Tuning a minibinder against a Panacea domain protein

The target was an antitoxin SocA-like Panacea domain-containing protein from Lactobacillaceae: MKVKRLVNWLRVQSEAQMGMYGAEELTQWKTMALLYYVQGTYLAMYGVPAFEDEIVIEKNGPVIAAVRHKYGERIRIVGKIGKKAWADDANIEDQHPQMLDVLHAVWLAYGDMSTIELRQQMLQEKPCQETQVGQTIDLDRLTAYFQTDIVSFPTEIPQDPAVDAVHQATH

We start from this 69-residue minibinder: FKPLIIEPDMTFREVQDLADRLFEEAKAELARNIPSPEERKRIEKEILADFDEKIKASPPTQYHRGLIR

A model of the two together, with the target as the first chain:
Amino acid sequence: MKVKRLVNWLRVQSEAQMGMYGAEELTQWKTMALLYYVQGTYLAMYGVPAFEDEIVIEKNGPVIAAVRHKYGERIRIVGKIGKKAWADDANIEDQHPQMLDVLHAVWLAYGDMSTIELRQQMLQEKPCQETQVGQTIDLDRLTAYFQTDIVSFPTEIPQDPAVDAVHQATH
Amino acid sequence: FKPLIIEPDMTFREVQDLADRLFEEAKAELARNIPSPEERKRIEKEILADFDEKIKASPPTQYHRGLIR
Repeated sequence: MKVKRLVNWLRVQSEAQMGMYGAEELTQWKTMALLYYVQGTYLAMYGVPAFEDEIVIEKNGPVIAAVRHKYGERIRIVGKIGKKAWADDANIEDQHPQMLDVLHAVWLAYGDMSTIELRQQMLQEKPCQETQVGQTIDLDRLTAYFQTDIVSFPTEIPQDPAVDAVHQATH
Repeated sequence: FKPLIIEPDMTFREVQDLADRLFEEAKAELARNIPSPEERKRIEKEILADFDEKIKASPPTQYHRGLIR
């Protein structure tokens, strides 16, 4: 999926939380952090990337070039939700149930974390520790980390994940 | 005030949209019936706390919370 569509879903989600609960407006940095968790979770659950854009580790955390290019130096990226953002939101809600599951899970786990808490957590995770500053996160390592340490299958993990991956590949 | 009732097949967005609509209706009713702005804010906080508790306990939220450790 195009990463800009995922960004627009996150912006609509943030706007709803701001309106009802007085939540803090989603920032560019937090957007890229959430997209890191979206990519890892989607890879772990479905074996393919959520988006094709690379995640590069920089000094302050993950960077996605398309997001950085679009927003530049803007910190808060929600603003006014236009027709394009509403259309992207509706597309995911109506036509992408697997992506929607990942977006909801990621938002519930990380959406309310402060920037400081989320940054500290990410810097302790293997994908960030094993990737040199300026380099792209390896998707195979990201997948393995999320399958082992992040994603859980509450009732159905008595078996080796490699066995389940083989079964999914044959269907 | 209408209670927030979450059906098992509702999406997270549908739950949020329902909660938002019901909260706006409650605020309008409070504005008509409670002259004190301070008391209206207190009641609004209680309504939001009730909604938050129901959303957190709902089957859609429990499913998604279970996907990530």

The site on the target was mostly helical. It offered a nonpolar surface around Met45, Ala105 and Leu108, a patch at Met20 and Tyr21, the acidic Asp89, Glu93 and Asp101, and accessible backbone from Thr148 to Ser152. Every structure and outcome here was computed, with no binding measurement behind it.

Round one was L67W. The binder's Leu67, in its third helix, rested against target Met45 and Ala105 and shared a backbone hydrogen bond with Ser152. Predicted affinity decreased. The variant could not be placed reliably on the target, perhaps because tryptophan was too bulky.

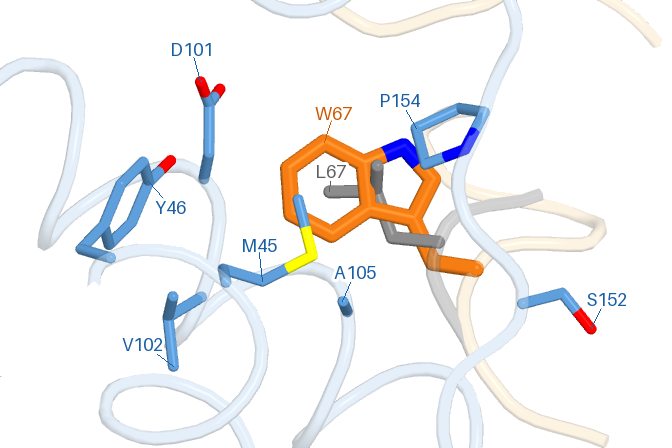
L67W is shown with the old side chain in gray, the new one in orange, and target residues including Met45, Ala105 and Ser152 in blue. Here and below, any dashes link polar atoms that lie close in one sampled model; only those that persist from model to model count as bonds in the text.

Next came F23P, in the binder's first helix, where Phe23 just grazed target Met20. The modelled interface deteriorated, and no dependable binding arrangement emerged. Proline cannot donate a backbone hydrogen bond, so it probably disturbed the helix.

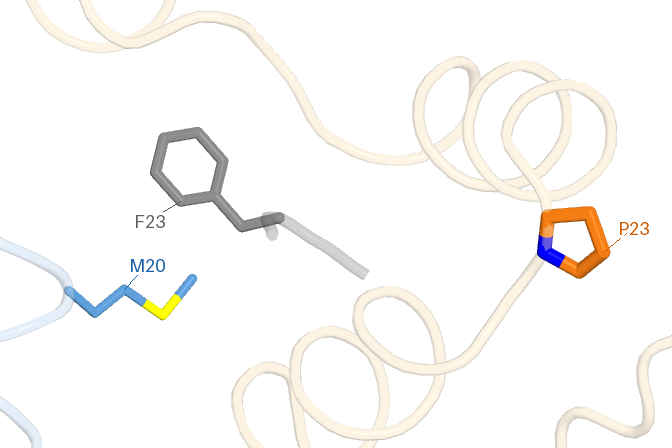
F23P is laid onto the earlier design's pose beside target Met20.

In round three, T61Y replaced a third-helix threonine that lay against target Leu108. Predicted affinity increased greatly, making this the running best. Tyr61 still met Leu108, while binder Arg13 gained a salt bridge to target Glu93 and binder Tyr63 settled against target Asp101 with a hydrogen bond. The broad ring may have covered the leucine better and helped seat the rest of the binder.

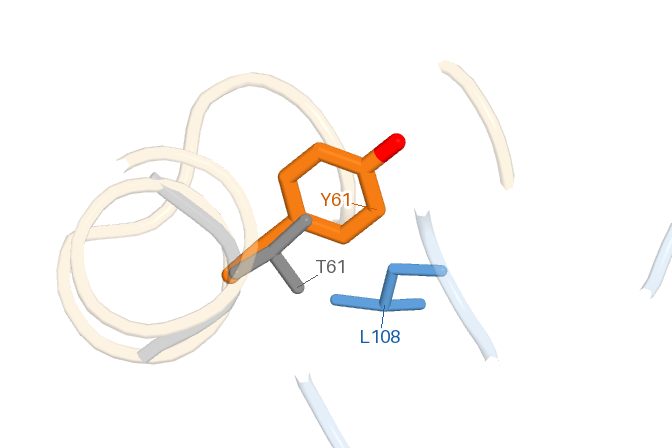
T61Y is shown with target Leu108.

The R69Q mutation changed the binder's terminal residue, whose arginine touched target Ile150 and hydrogen-bonded to the backbone of Thr148 and Ile150. Predicted affinity hardly moved, so Arg69 stayed. Glutamine kept the Ile150 contacts, touched target Ser152 and traded the Thr148 bond for one to the backbone of Val151, apparently an even exchange.

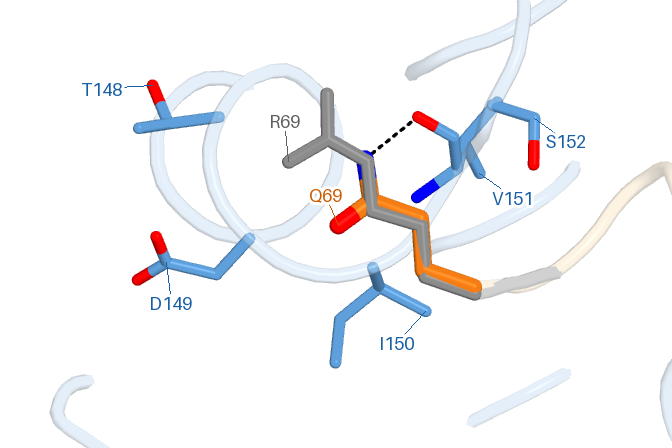
R69Q is shown along target residues Thr148 to Ser152.

Round five tried L67Y, where the binder's leucine now touched target Asp101 as well as Met45 and Ala105. The modelled interface deteriorated sharply. Tyrosine kept Met45, Ala105 and the backbone bond to Ser152, but both it and binder Tyr63 lost Asp101, and binder Ile68 lost target Thr41. Accommodating a long ring with a polar tip may have displaced its neighbours.

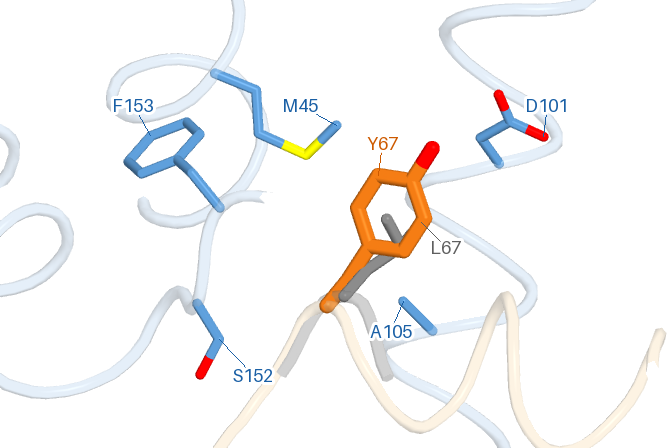
L67Y is shown among target Met45, Asp101, Ala105 and Ser152.

With T11K we move to a binder loop, where Thr11 had no consistent contact with the target. Predicted affinity increased, and Lys11 joined Tyr61 in the running best. The lysine only brushed target Glu93. Attraction to that acidic region is plausible, though so light a contact explains little.

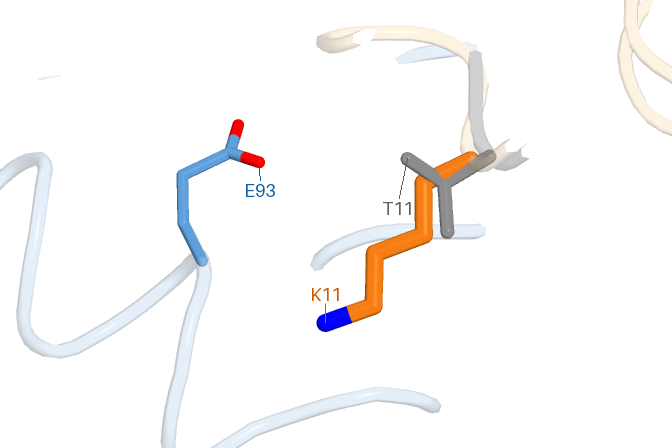
T11K is shown near target Glu93.

In round seven, L67S put serine in place of the binder leucine lying against target Met45, Asp101 and Ala105. There was a large decrease in predicted affinity, and the binder's placement became uncertain. A small polar side chain probably left that largely nonpolar surface uncovered.

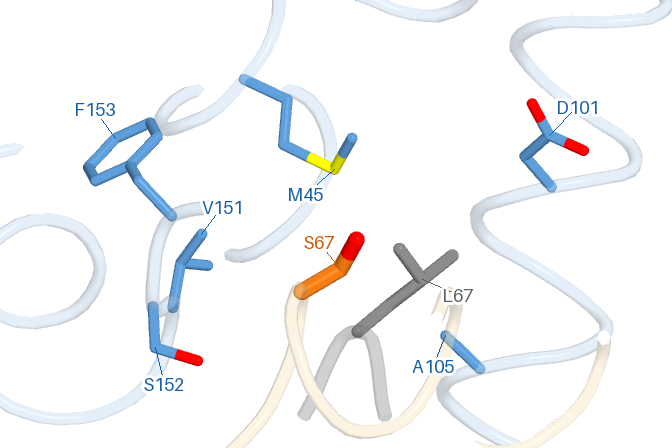
L67S is shown with target Met45, Asp101, Ala105 and Ser152.

One position earlier in the third helix, G66Y replaced a glycine whose backbone hydrogen-bonded to target Ser152. The modelled interface deteriorated badly. That bond survived, so the contacts do not explain the result, though a large ring might be awkward this near the helix end.

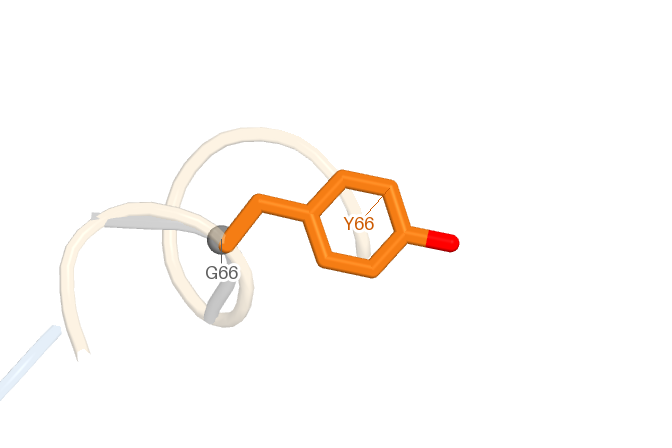
G66Y is shown with no target residue close enough to draw.

Round nine was L67F, again at the binder leucine touching target Met45, Asp101 and Ala105. Predicted affinity was about unchanged, and leucine was retained. Phenylalanine kept the same partners, although hydrogen bonds from binder His64 to target Asp101 and from binder Gly66 to target Ser152 disappeared. Its nonpolar ring may have packed well enough to offset those losses.

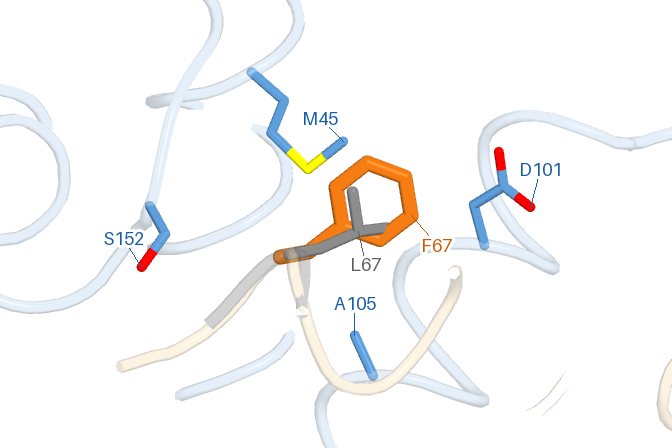
L67F is shown with the old binder laid onto the new pose, beside target Met45, Asp101, Ala105 and Ser152.

Back in the binder's first helix, F12R replaced a phenylalanine that leaned on target His104 and Leu108. Predicted affinity decreased steeply. Arginine reached both residues and even hydrogen-bonded to His104, while binder Arg65 lost target Ala109. The new bond probably could not repay the cost of putting a charge where an aromatic ring had covered leucine.

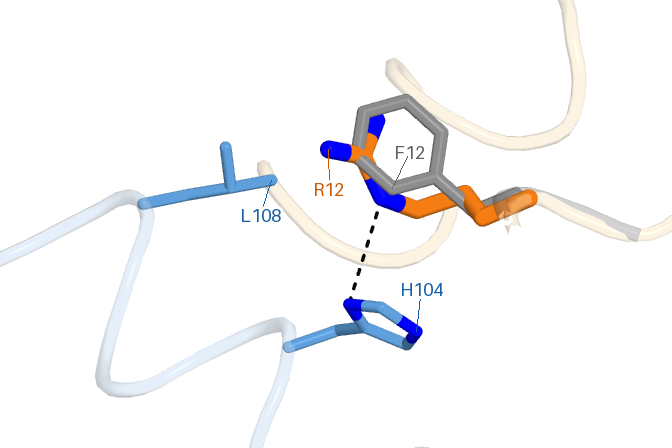
F12R is shown against target His104 and Leu108.

Round eleven, A19F, enlarged a residue of the same helix that only skimmed target Met20. The modelled interface deteriorated. Phe19 pressed against target Met20 and Tyr21, and binder Gln16 gained a hydrogen bond to target Gln13, but binder Phe23 and Leu48 both lost their hold on Met20. The ring seems to have crowded out existing packing.

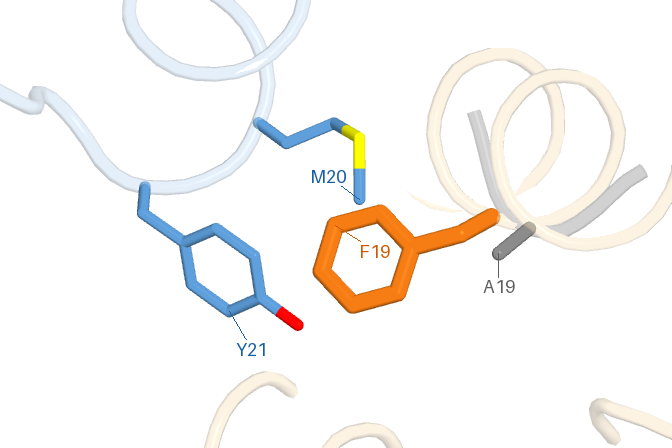
A19F is shown beside target Met20 and Tyr21.

Nearby, Q16E altered a binder glutamine in light contact with target Gln13, Gln17 and His104. Predicted affinity held roughly steady, and the mutation was not carried forward. Glutamate hydrogen-bonded to Gln13, which may have done little more than replace a bond to water.

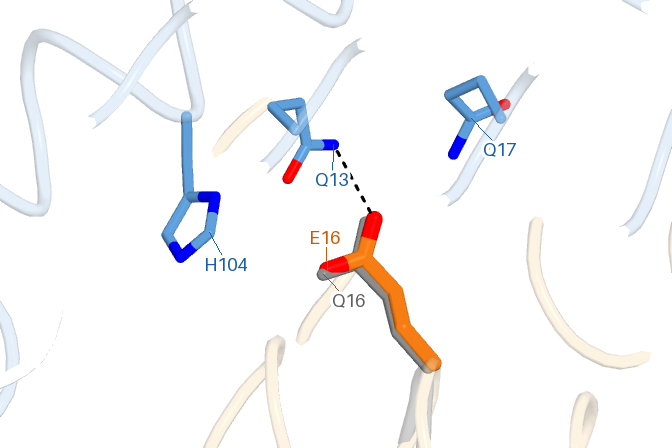
Q16E is shown with target Gln13, Gln17 and His104.

Round thirteen, G66S, returned to the binder glycine bonded through its backbone to target Ser152. The modelled interface was about as good as before, so glycine stayed. Serine preserved the bond, and binder Leu67 picked up target Phe153. Set beside the tyrosine result, this suggests the position tolerated a small side chain.

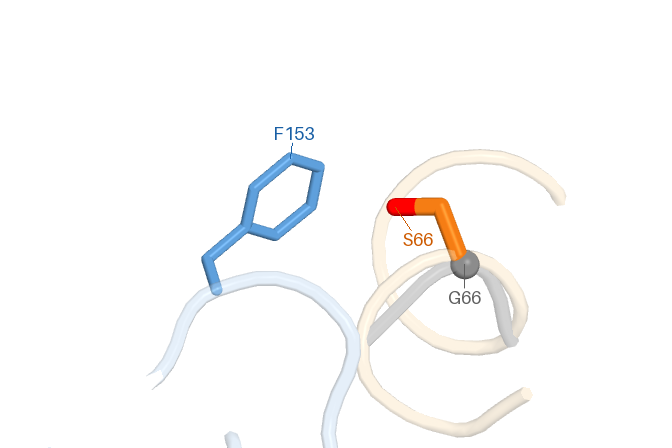
G66S is shown near target Phe153.

The R13D mutation reversed a charge in the first helix, where binder Arg13 formed salt bridges with target Asp89 and Glu93. Predicted affinity decreased. Aspartate found a hydrogen bond to target His104, but the bridges were gone and its negative charge sat close to Glu93. Lost attraction and added repulsion were the likely causes.

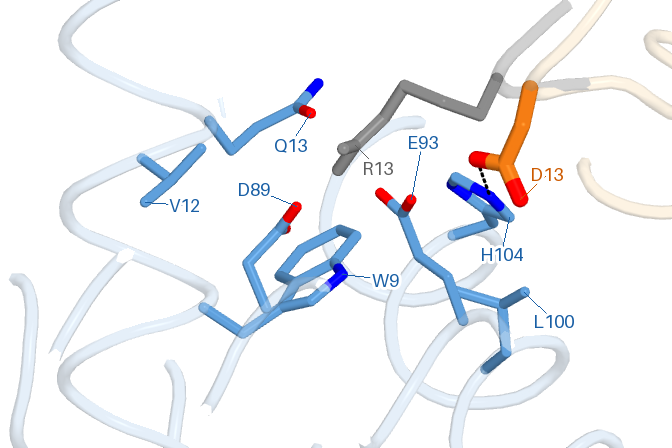
R13D is shown with target residues including Asp89, Glu93 and His104.

In round fifteen, L67V shortened the binder side chain that met target Met45, Asp101 and Ala105. The modelled interface deteriorated. Valine kept Met45, Ala105 and the Ser152 bond but no longer reached Asp101. Binder His64 also lost its hydrogen bond to Asp101, and binder Arg65 lost target Ala109. Valine was probably too short, and its branching near the backbone suits helices less well.

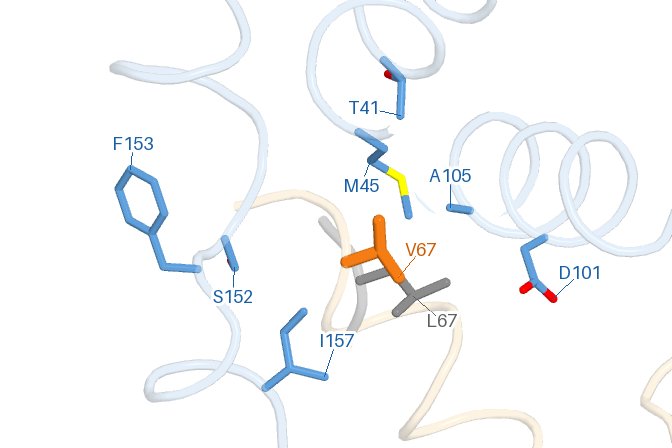
L67V is shown among target residues including Met45, Asp101 and Ala105.

Then came R65Q, at a third-helix arginine lying across target Leu108 and Ala109. A decrease in predicted affinity followed. Glutamine made only glancing contact with Leu108, although binder Arg69 gained target Val151. Arginine's long hydrocarbon stem had probably been serving as a packing surface.

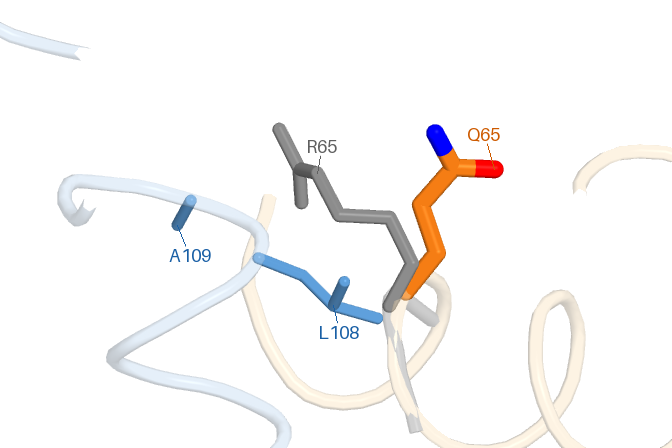
R65Q is shown beside target Leu108 and Ala109.

Round seventeen repeated L67Y, now with Lys11 present, at the binder leucine contacting target Met45, Asp101 and Ala105. Predicted affinity decreased, though less severely than in round five. Tyrosine kept those partners and the Ser152 bond, reached target Ile157 and hydrogen-bonded to Asp101, yet binder Ile68 again lost target Thr41. The added contacts apparently did not make up for disturbing the fit next door.

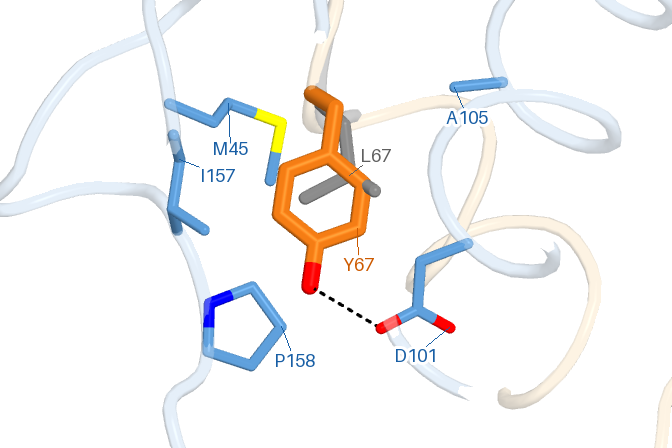
L67Y is shown with the old binder laid onto the new pose, near target Met45, Asp101, Ala105 and Ile157.

In round eighteen, H64S replaced a third-helix histidine that hydrogen-bonded to target Asp101 and nestled against both Asp101 and His104. The modelled interface deteriorated greatly. Serine only grazed target His104, Ala105 and Leu108, and was presumably too short to supply either the bond or the packing.

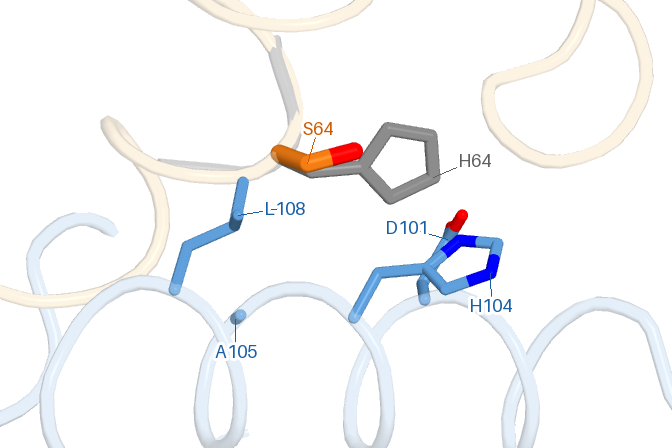
H64S is shown with target Asp101, His104, Ala105 and Leu108.

The best design overall was T11K+T61Y, with a predicted affinity far above that of the start and a confidently modelled interface: FKPLIIEPDMKFREVQDLADRLFEEAKAELARNIPSPEERKRIEKEILADFDEKIKASPPYQYHRGLIR

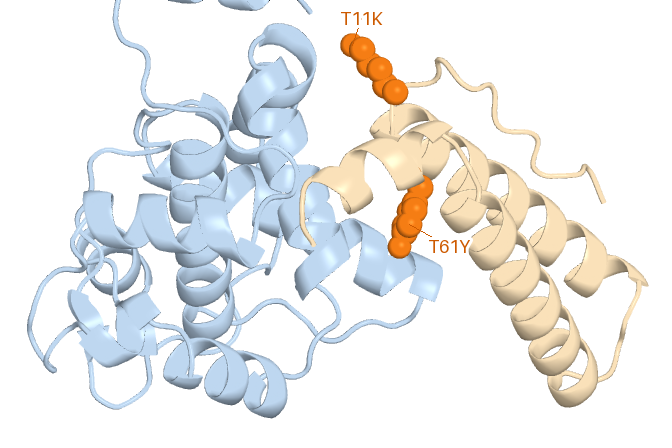
The whole final complex is shown with the target in pale blue, the binder in pale orange, and binder Lys11 and Tyr61 as orange spheres.

So what did this target want from a binder? The predictions favored broad coverage of target Leu108, with aromatic rings at binder positions 12 and 61 and a long arginine at 65. They favored histidine at 64 against target Asp101 and His104, and a nonpolar side chain at 67 against Met45 and Ala105, where leucine and phenylalanine did about equally well. Near the target's Asp89 and Glu93 they favored positive charge, from binder Arg13 and probably Lys11. Binder Phe23, Leu48, Tyr63 and Ile68 completed the packing, while backbone bonds tied the binder's end to target Ile150 and Ser152, with arginine or glutamine acceptable at 69.

The predictions argued against proline at binder position 23, bulky rings at 19 and 66, arginine at 12, aspartate at 13, and smaller, polar or oversized replacements at 67. Several variants gained a hydrogen bond with no gain in predicted affinity, so each new contact had to be weighed against what it displaced.